# Mutating an antibody Fv against an AsnC/Lrp domain

The target is a protein from Nitrososphaerota containing the ligand-binding domain of the AsnC/Lrp transcription regulators; the sequence used may be only one domain of it.

Target sequence: MAEAYVLINCEIGSEEKVIEELKTIDGVNEVHGTFGAYDILAKVESDQVETLRETITWKIRKIGKIRSTLTLMGIEGQS

Starting Fv: VH: EVQLQQSGPELVKPGASVKMSCKASGYEFTVNPMHWVKQKPGQGLEWIGYIFPIFDEIKYNEKFKGKATLTSDKSSSTAYMELSSLASEDSAVYYCARKYLPIGLDYWGQGTLVTVSA VL: NIMMTQSPSSLAVSAGEKVTMSCKSSQSLYQEITERNKLAWYQQKPGQSPKLLIYWASNRYSGVPDRFTGSGSGTDFTLTISSVQAEDLAVYYCHQSYKPHTFGGGTKLEIK

Folding the sequences together gives this model.
């Protein structure tokens, strides 16, 4: 099981719509609005790293009103 | 300004437990993991684990499973670590450190000294 | 667990000299999905908490003087101090955050 966190900035006033779209994507398990440097924090999971990358690159980044994303890998299983 | 204020030093007997705190201010506590790091006197740094409050996610270094228990209180922006079954090898300074997700452990508390003496 | 080996364990140099210290990991720290080497350097001065110097192998954290340079990739990493200052007296730790977290044993730098 591979995990990633995606930090998202979006156009002003579009946060709720982007959150709703994110929640429709398979593998996007949690989505939270935030304050400060990023507008949205999403947790993405998949049993395959390639699927995880495709979800982020093709599904999340294609959502309208997103200005930028930053991907961070989560901890994979035991060290 | 980001600050991590840790609880004061603890002098404890072998076999006891201690619970220390790390109060965060100046940033959004729940969206940044809080890490804990051990340093025995005159020795290096050893990673204990983290808690990621918004996800209720806790990860431990295998070495510290059963020894350390990490919790947090989101309403008070405070992270806690409890050490159980204390022994002399647990005598150390324990740091909390905020992981700013894009970068690293960029803010550290002042440390909590734990001394286990018979 | 990923082992992190630092060398030398200690060294002493005169102010103004160049210092190089090594950090080697037992596994590659290059994470493909993020395209980053998950390696950081920390400085701990006597009696103080550690401070972040370098992240992603080569990026200086805010406020870190440009005499500090991180380099390397994969399993071999280097911290270089181009002209050592008296205030650089510290222990320097490397740290991997690839899987999950390990500090190196440290390199103690003394200034003469």
């Amino acid at each position: 099981m591979a995990e990633a966190y995606v930090l998202i900035n979006c156009e002003i006033g579009s946060e709720e719509k982007v959150i709703e779209e994110l929640k429709t994507i398979d593998g996007v398990n949690e989505v939270h609005g935030t304050f400060g440097a990023y507008d949205i924090l999403a947790k993405v999971e998949s049993d395959q790293v390639e699927t995880l990358r495709e979800t982020i690159t093709w599904k999340i980044r294609k959502i309208g009103k997103i200005r930028s994303t930053l991907t961070l890998m989560g901890i994979e299983g035991q060290s | 300004e980001v600050q991590l204020q840790q609880s004061g030093p603890e002098l404890v007997k072998p076999g006891a437990s201690v619970k220390m705190s790390c109060k965060a201010s100046g940033y959004e506590f729940t969206v940044n993991p809080m890490h804990w790091v051990k340093q025995k006197p005159g020795q290096g740094l050893e990673w204990i684990g983290y808690i990621f409050p918004i996800f209720d996610e806790i990860k431990y270094n295998e070495k510290f499973k059963g020894k350390a228990t990490l919790t947090s209180d989101k309403s008070s922006s405070t992270a806690y670590m409890e050490l159980s079954s204390l022994a002399s090898e647990d005598s150390a300074v324990y740091y909390c450190a905020r992981k700013y997700l894009p970068i690293g452990l960029d803010y550290w508390g002042q440390g909590t000294l734990v001394t286990v003496s018979a | 667990n990923i082992m992190m080996t630092q060398s030398p364990s200690s060294l002493a140099v005169s102010a103004g000299e160049k210092v190089t210290m090594s950090c080697k990991s037992s596994q590659s720290l290059y994470q493909e999905i993020t395209e980053r080497n998950k390696l950081a350097w920390y400085q701990q001065k006597p009696g103080q908490s550690p401070k972040l110097l370098i992240y992603w192998a080569s990026n200086r954290y805010s406020g870190v003087p440009d005499r500090f340079t991180g380099s390397g990739s994969g399993t071999d990493f280097t911290l270089t101090i181009s002209s050592v200052q008296a205030e650089d007296l510290a222990v320097y730790y490397c740290h991997q955050s690839y899987k999950p977290h390990t500090f190196g044993g440290g390199t103690k730098l003394e200034i003469k």

The site centres on a largely hydrophobic face of the target's strands, including Tyr5, Leu7, Leu41, Leu70 and Leu72. Around it lie charged residues, a helix bearing Leu52 and Arg53, and loops containing Thr34 and Ile75 to Gln78.

HC and LC mark the antibody's heavy and light chains, each numbered sequentially. Every structure and binding outcome here is computed rather than measured. Each round is compared with the baseline, the best design so far.

## Round 1: HC Leu101→Arg

HC Leu101→Arg, in CDR-H3, is inferior by the score and is dropped. The leucine rests against target Leu7 and Leu72, whereas the arginine variant cannot be placed reliably. A charged group is probably a poor match for this nonpolar patch.

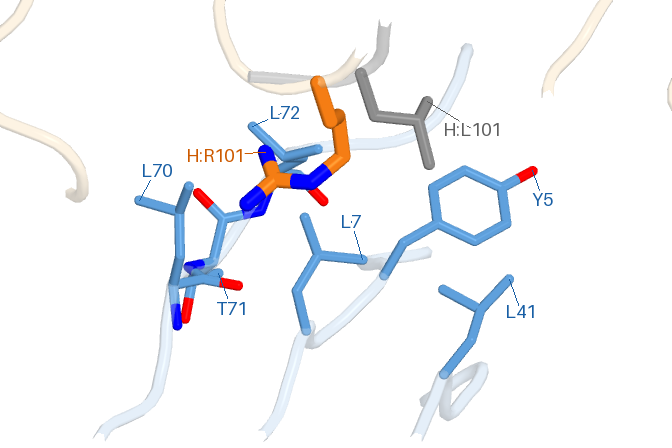
HC Leu101→Arg laid onto the earlier pose, with the old side chain gray, the new one orange, and target Tyr5, Leu7, Leu41, Leu70 and Leu72 blue. The close-ups each come from a single predicted structure, whose polar contacts are dashed; the text counts only contacts that most of the models share.

## Round 2: HC Phe52→Trp + LC Lys38→Gln

With HC Phe52→Trp + LC Lys38→Gln, in CDR-H2 and CDR-L1, predicted affinity rises, and both mutations enter the baseline. Tryptophan keeps phenylalanine's contacts with target Tyr5 and Leu41, while neither residue at LC 38 steadily touches the target.

Elsewhere, HC Trp47 gains target Ile75 and HC Pro102 gains target Leu72, though HC Val31 loses target Leu41. The broader ring may cover the strands better, but neither mutation can be credited alone.

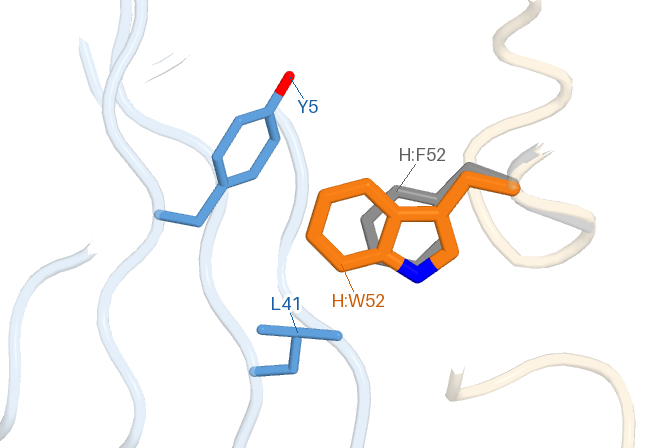
HC Phe52→Trp beside target Tyr5 and Leu41.

## Round 3: LC Trp56→Arg

The CDR-L2 mutation LC Trp56→Arg makes the Fv less likely to bind, by the model, so the baseline stands. Tryptophan lies against target Leu70, which arginine only grazes. HC Trp52 also loses target Leu41, and HC Pro102 loses target Leu72, suggesting that the ring supports packing beyond its own contact.

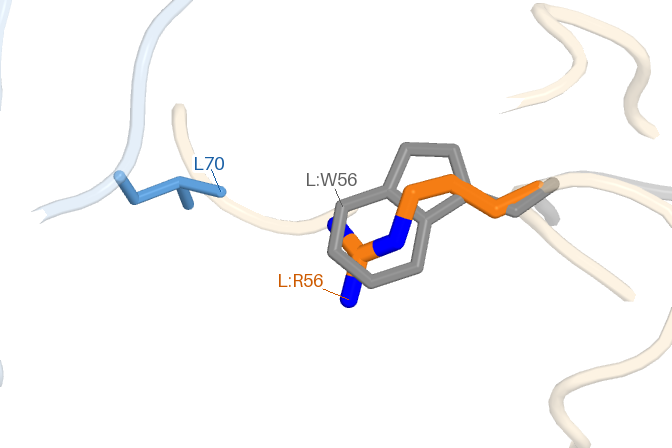
LC Trp56→Arg with target Leu70.

## Round 4: HC Tyr100→Phe

HC Tyr100→Phe, in CDR-H3, leaves predicted affinity essentially unchanged and is not adopted. Tyrosine just brushes target Ala37, and phenylalanine makes no lasting contact. The hydroxyl appears to contribute little.

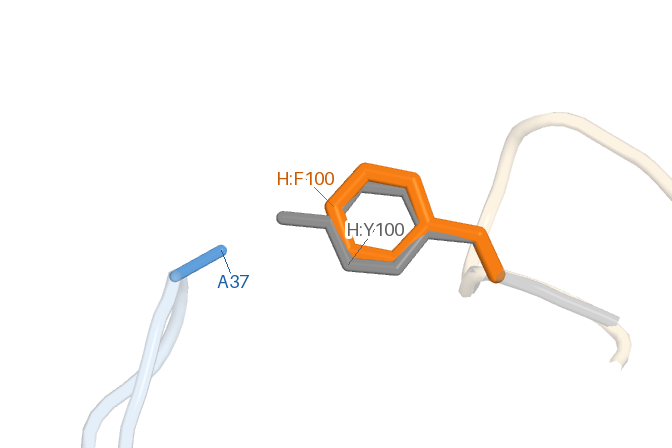
HC Tyr100→Phe with target Ala37.

## Round 5: HC Leu101→Phe

After HC Leu101→Phe in CDR-H3, predicted affinity falls, and leucine stays. The ring still reaches target Leu7 and Leu72, but neighbouring HC Pro102 loses both, and LC Thr34 loses target Thr71. Hydrophobicity alone seems insufficient, since a bulkier side chain may hold its neighbours off the surface.

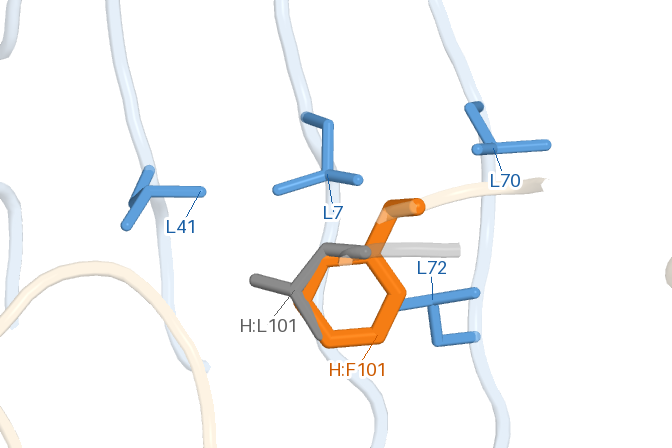
HC Leu101→Phe among target Leu7, Leu41, Leu70 and Leu72.

## Round 6: HC Phe55→Met

In CDR-H2, HC Phe55→Met is far inferior by the score and is discarded. Phenylalanine nestles among target Tyr5, Glu30, His32, Leu41 and Lys43. With methionine, no dependable binding geometry emerges. A flexible chain probably cannot replace the flat, rigid ring spanning these side chains.

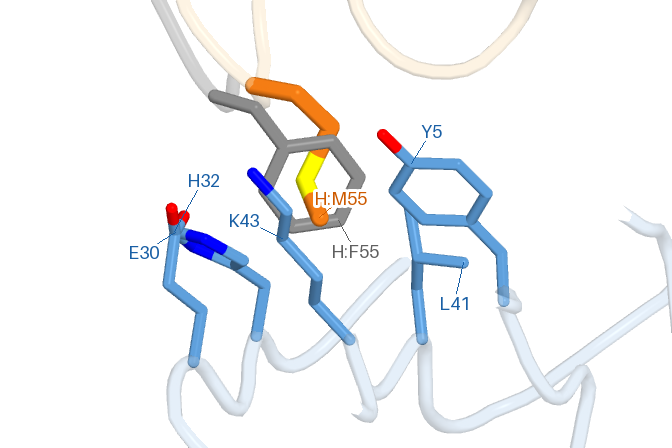
HC Phe55→Met with target Tyr5, Glu30, His32, Leu41 and Lys43.

## Round 7: HC Leu101→Tyr

An Fv carrying HC Leu101→Tyr is much less likely to bind, by the model, and the baseline holds. Tyrosine preserves this CDR-H3 position's contacts with target Leu7 and Leu72, but HC Pro102 loses them, and HC Trp52 loses target Leu41. As with phenylalanine, bulk is a likely cause, and the hydroxyl may add the cost of burying a polar group.

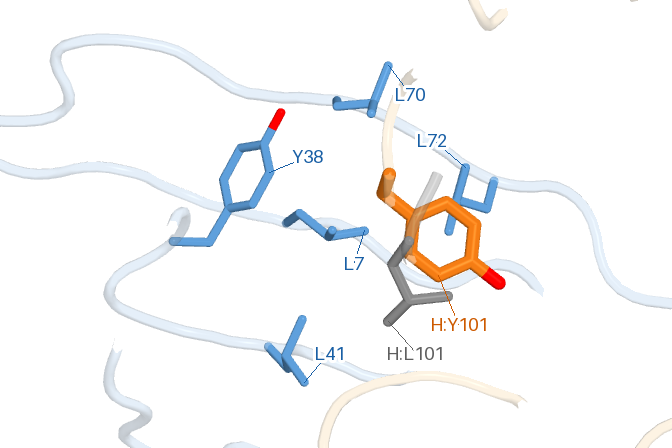
HC Leu101→Tyr among target Leu7, Tyr38, Leu41, Leu70 and Leu72.

## Round 8: HC Ile54→Asn

With HC Ile54→Asn in CDR-H2, predicted affinity falls sharply, so isoleucine is retained. It leans on target His32 in the baseline, while the variant's placement is uncertain. Asparagine is similar in size but polar, which suggests that nonpolar surface matters here.

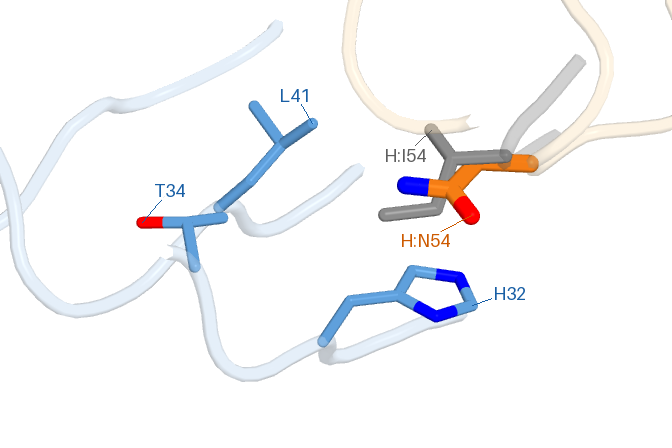
HC Ile54→Asn near target His32, Thr34 and Leu41.

## Round 9: HC Glu28→Ser + HC Phe55→Ile

HC Glu28→Ser + HC Phe55→Ile, in CDR-H1 and CDR-H2, is greatly inferior by the score, and neither is kept. In the baseline, the glutamate hydrogen-bonds to the backbone of target Phe35, and the phenylalanine covers the patch around target Tyr5 and Leu41. The variant yields no trustworthy complex. Losing the ring could suffice, given round 6, but the serine's share is unknown.

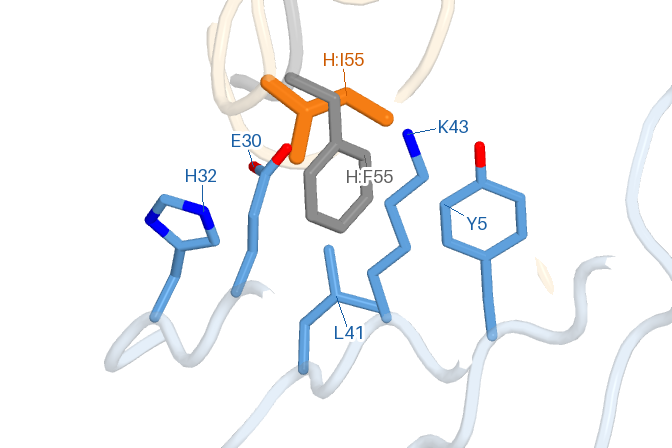
HC Phe55→Ile with target Tyr5, Glu30, His32, Leu41 and Lys43.

## Round 10: LC Pro100→Ala

LC Pro100→Ala, in CDR-L3, is superior by the score and joins the baseline. Proline's packing against target Ile75 gives way to a hydrogen bond between the backbones of alanine and that same residue. LC Gln31 also gains contact with target Gln78. Alanine has the amide hydrogen and backbone freedom that proline lacks, and either may help the loops fit together.

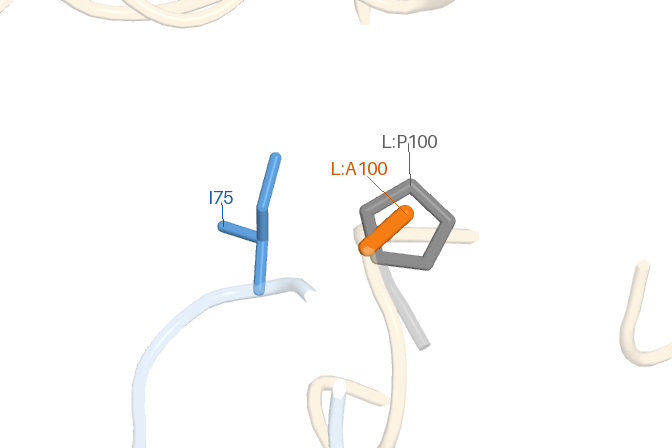
LC Pro100→Ala beside target Ile75.

## Round 11: LC Thr34→Phe

The CDR-L1 mutation LC Thr34→Phe leaves the Fv far less likely to bind, by the model, and is dropped. Phenylalanine keeps threonine's contacts with target Thr71 and Leu72 and adds Leu70. However, HC Lys59 loses target Ile75, HC Pro102 loses target Tyr38, and LC Gln31 loses target Gln78. The ring may gain local contact at the expense of the overall fit.

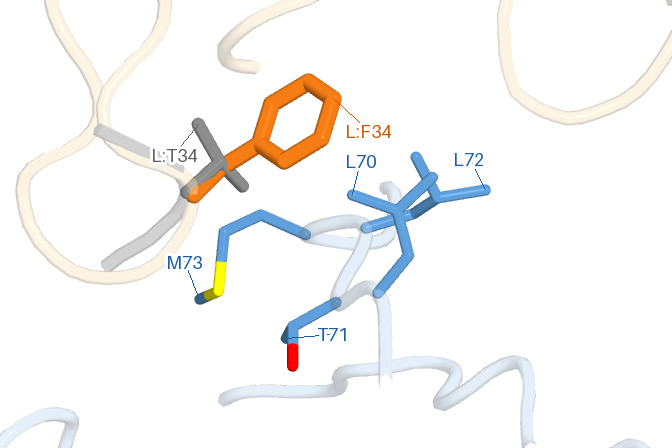
LC Thr34→Phe along target Leu70, Thr71, Leu72 and Met73.

## Round 12: HC Trp52→Leu + LC Tyr98→Leu

For HC Trp52→Leu + LC Tyr98→Leu, in CDR-H2 and CDR-L3, predicted affinity falls steeply, and the baseline is unchanged. The tryptophan sits against target Tyr5 and Leu41, and the tyrosine against target Gln78. With the leucines, the model finds no convincing arrangement. Lost aromatic surface is a plausible cause, although the mutations' effects cannot be separated.

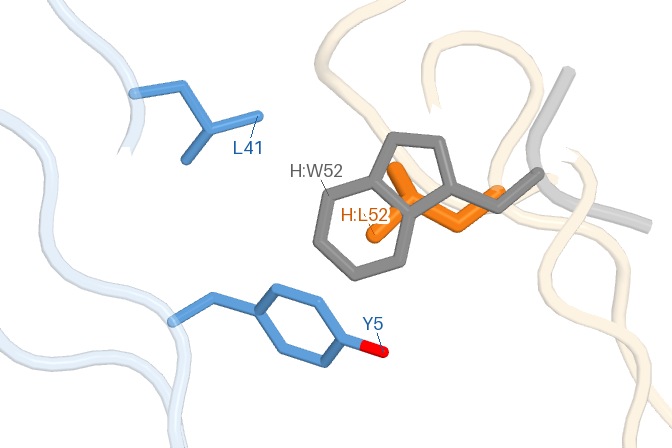
HC Trp52→Leu with target Tyr5 and Leu41.

## Round 13: LC Lys99→Gly

With LC Lys99→Gly in CDR-L3, the Fv is more likely to bind, by the model, and becomes the baseline. Lysine only skims target Ile75, Glu76 and Gly77, and glycine lightly touches target Ile75 and Gln78.

HC Pro102 no longer packs against target Tyr38, nor LC Gln31 against target Gln78, and the backbone bond from round 10 disappears. The contacts do not explain the gain, though glycine may relieve strain in the loop.

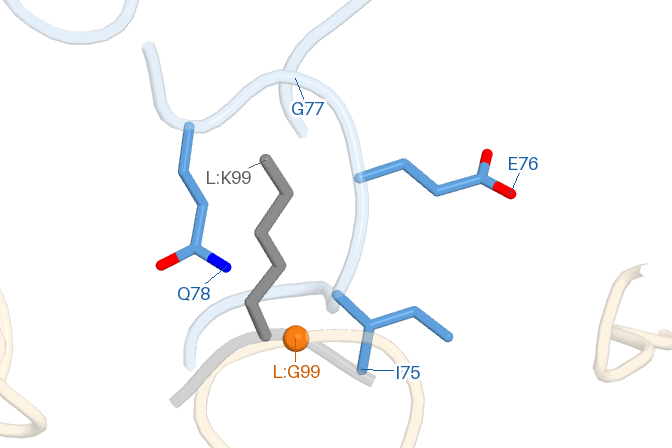
LC Lys99→Gly near target Ile75, Glu76, Gly77 and Gln78.

## Round 14: HC Trp52→Pro

HC Trp52→Pro proves far inferior by the score, so tryptophan remains. The mutation removes the ring that covers target Tyr5 and Leu41, and the variant has no well-defined placement. Proline offers much less surface and may also distort CDR-H2.

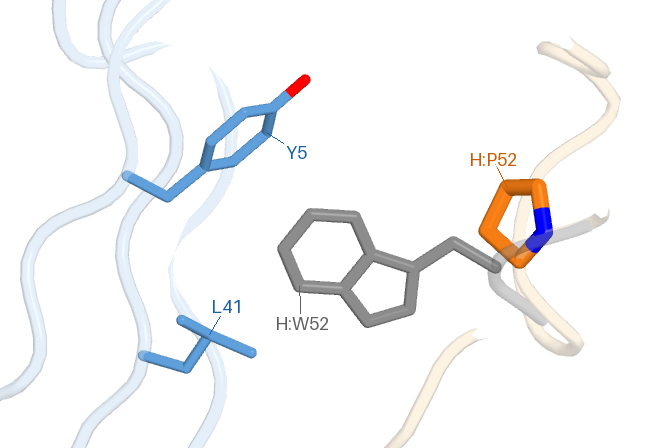
HC Trp52→Pro laid onto the earlier pose, with target Tyr5 and Leu41.

## Round 15: LC Gln31→Asp

Following LC Gln31→Asp in CDR-L1, predicted affinity falls substantially, and glutamine is kept. It lies against target Met73 and hydrogen-bonds to target Gln78, whereas aspartate scarcely reaches the methionine. HC Lys59 also loses its salt bridge to target Glu76, and LC Ile33 loses target Leu52. Aspartate is probably too short, and its charged side chain cannot donate a hydrogen bond.

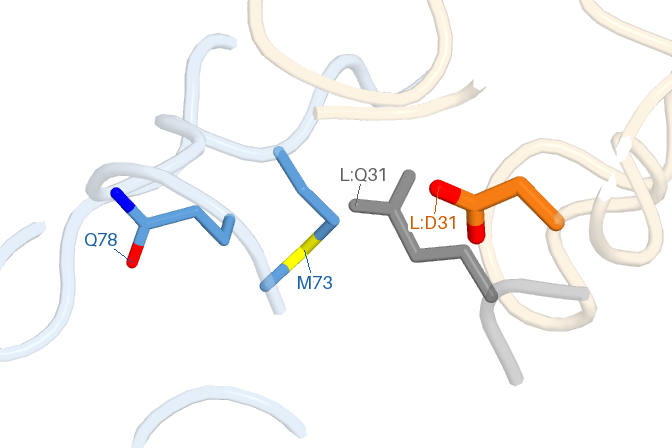
LC Gln31→Asp with target Met73 and Gln78.

## The resulting design

The best design is the round 13 baseline, carrying HC Phe52→Trp + LC Lys38→Gln + LC Lys99→Gly + LC Pro100→Ala. It is far superior to the starting Fv by the score, and its interface is predicted with confidence.

Final Fv: VH: EVQLQQSGPELVKPGASVKMSCKASGYEFTVNPMHWVKQKPGQGLEWIGYIWPIFDEIKYNEKFKGKATLTSDKSSSTAYMELSSLASEDSAVYYCARKYLPIGLDYWGQGTLVTVSA VL: NIMMTQSPSSLAVSAGEKVTMSCKSSQSLYQEITERNQLAWYQQKPGQSPKLLIYWASNRYSGVPDRFTGSGSGTDFTLTISSVQAEDLAVYYCHQSYGAHTFGGGTKLEIK

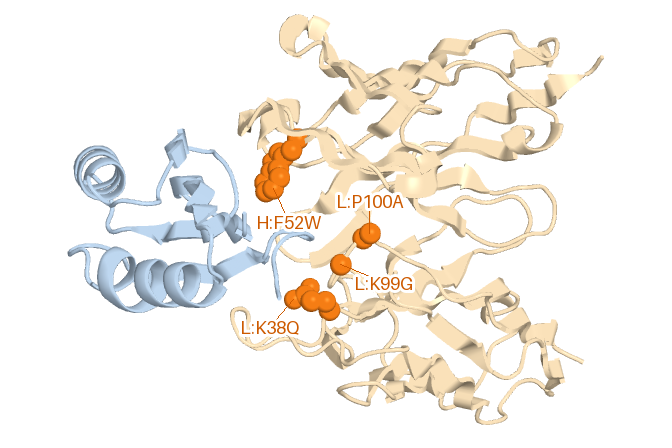
The final complex, with the target pale blue, the Fv pale orange and the side chains that differ from the start as orange spheres.

## What this target wants from a binder

The predictions favor closely fitted nonpolar side chains over the target's strands. Aromatic HC Trp52 and HC Phe55 cover target Tyr5 and Leu41, with aliphatic HC Ile54 on target His32. Compact HC Leu101 and HC Pro102 suit the patch around target Leu7 and Leu72, and tryptophan is preferred to arginine at LC 56.

At the edges, they favor a small residue such as threonine at LC 34, a long neutral amide at LC 31, and glycine and alanine at LC 99 and LC 100. The final model also has salt bridges from HC Glu57 to target Lys43, HC Lys59 to target Glu3 and Glu76, and LC Glu32 to target Arg53, although no round mutates these positions.

The predictions disfavor charge or aromatic bulk at HC 101, a large ring at LC 34, asparagine at HC 54, aspartate at LC 31, and loss of the aromatic rings at HC 52 and HC 55.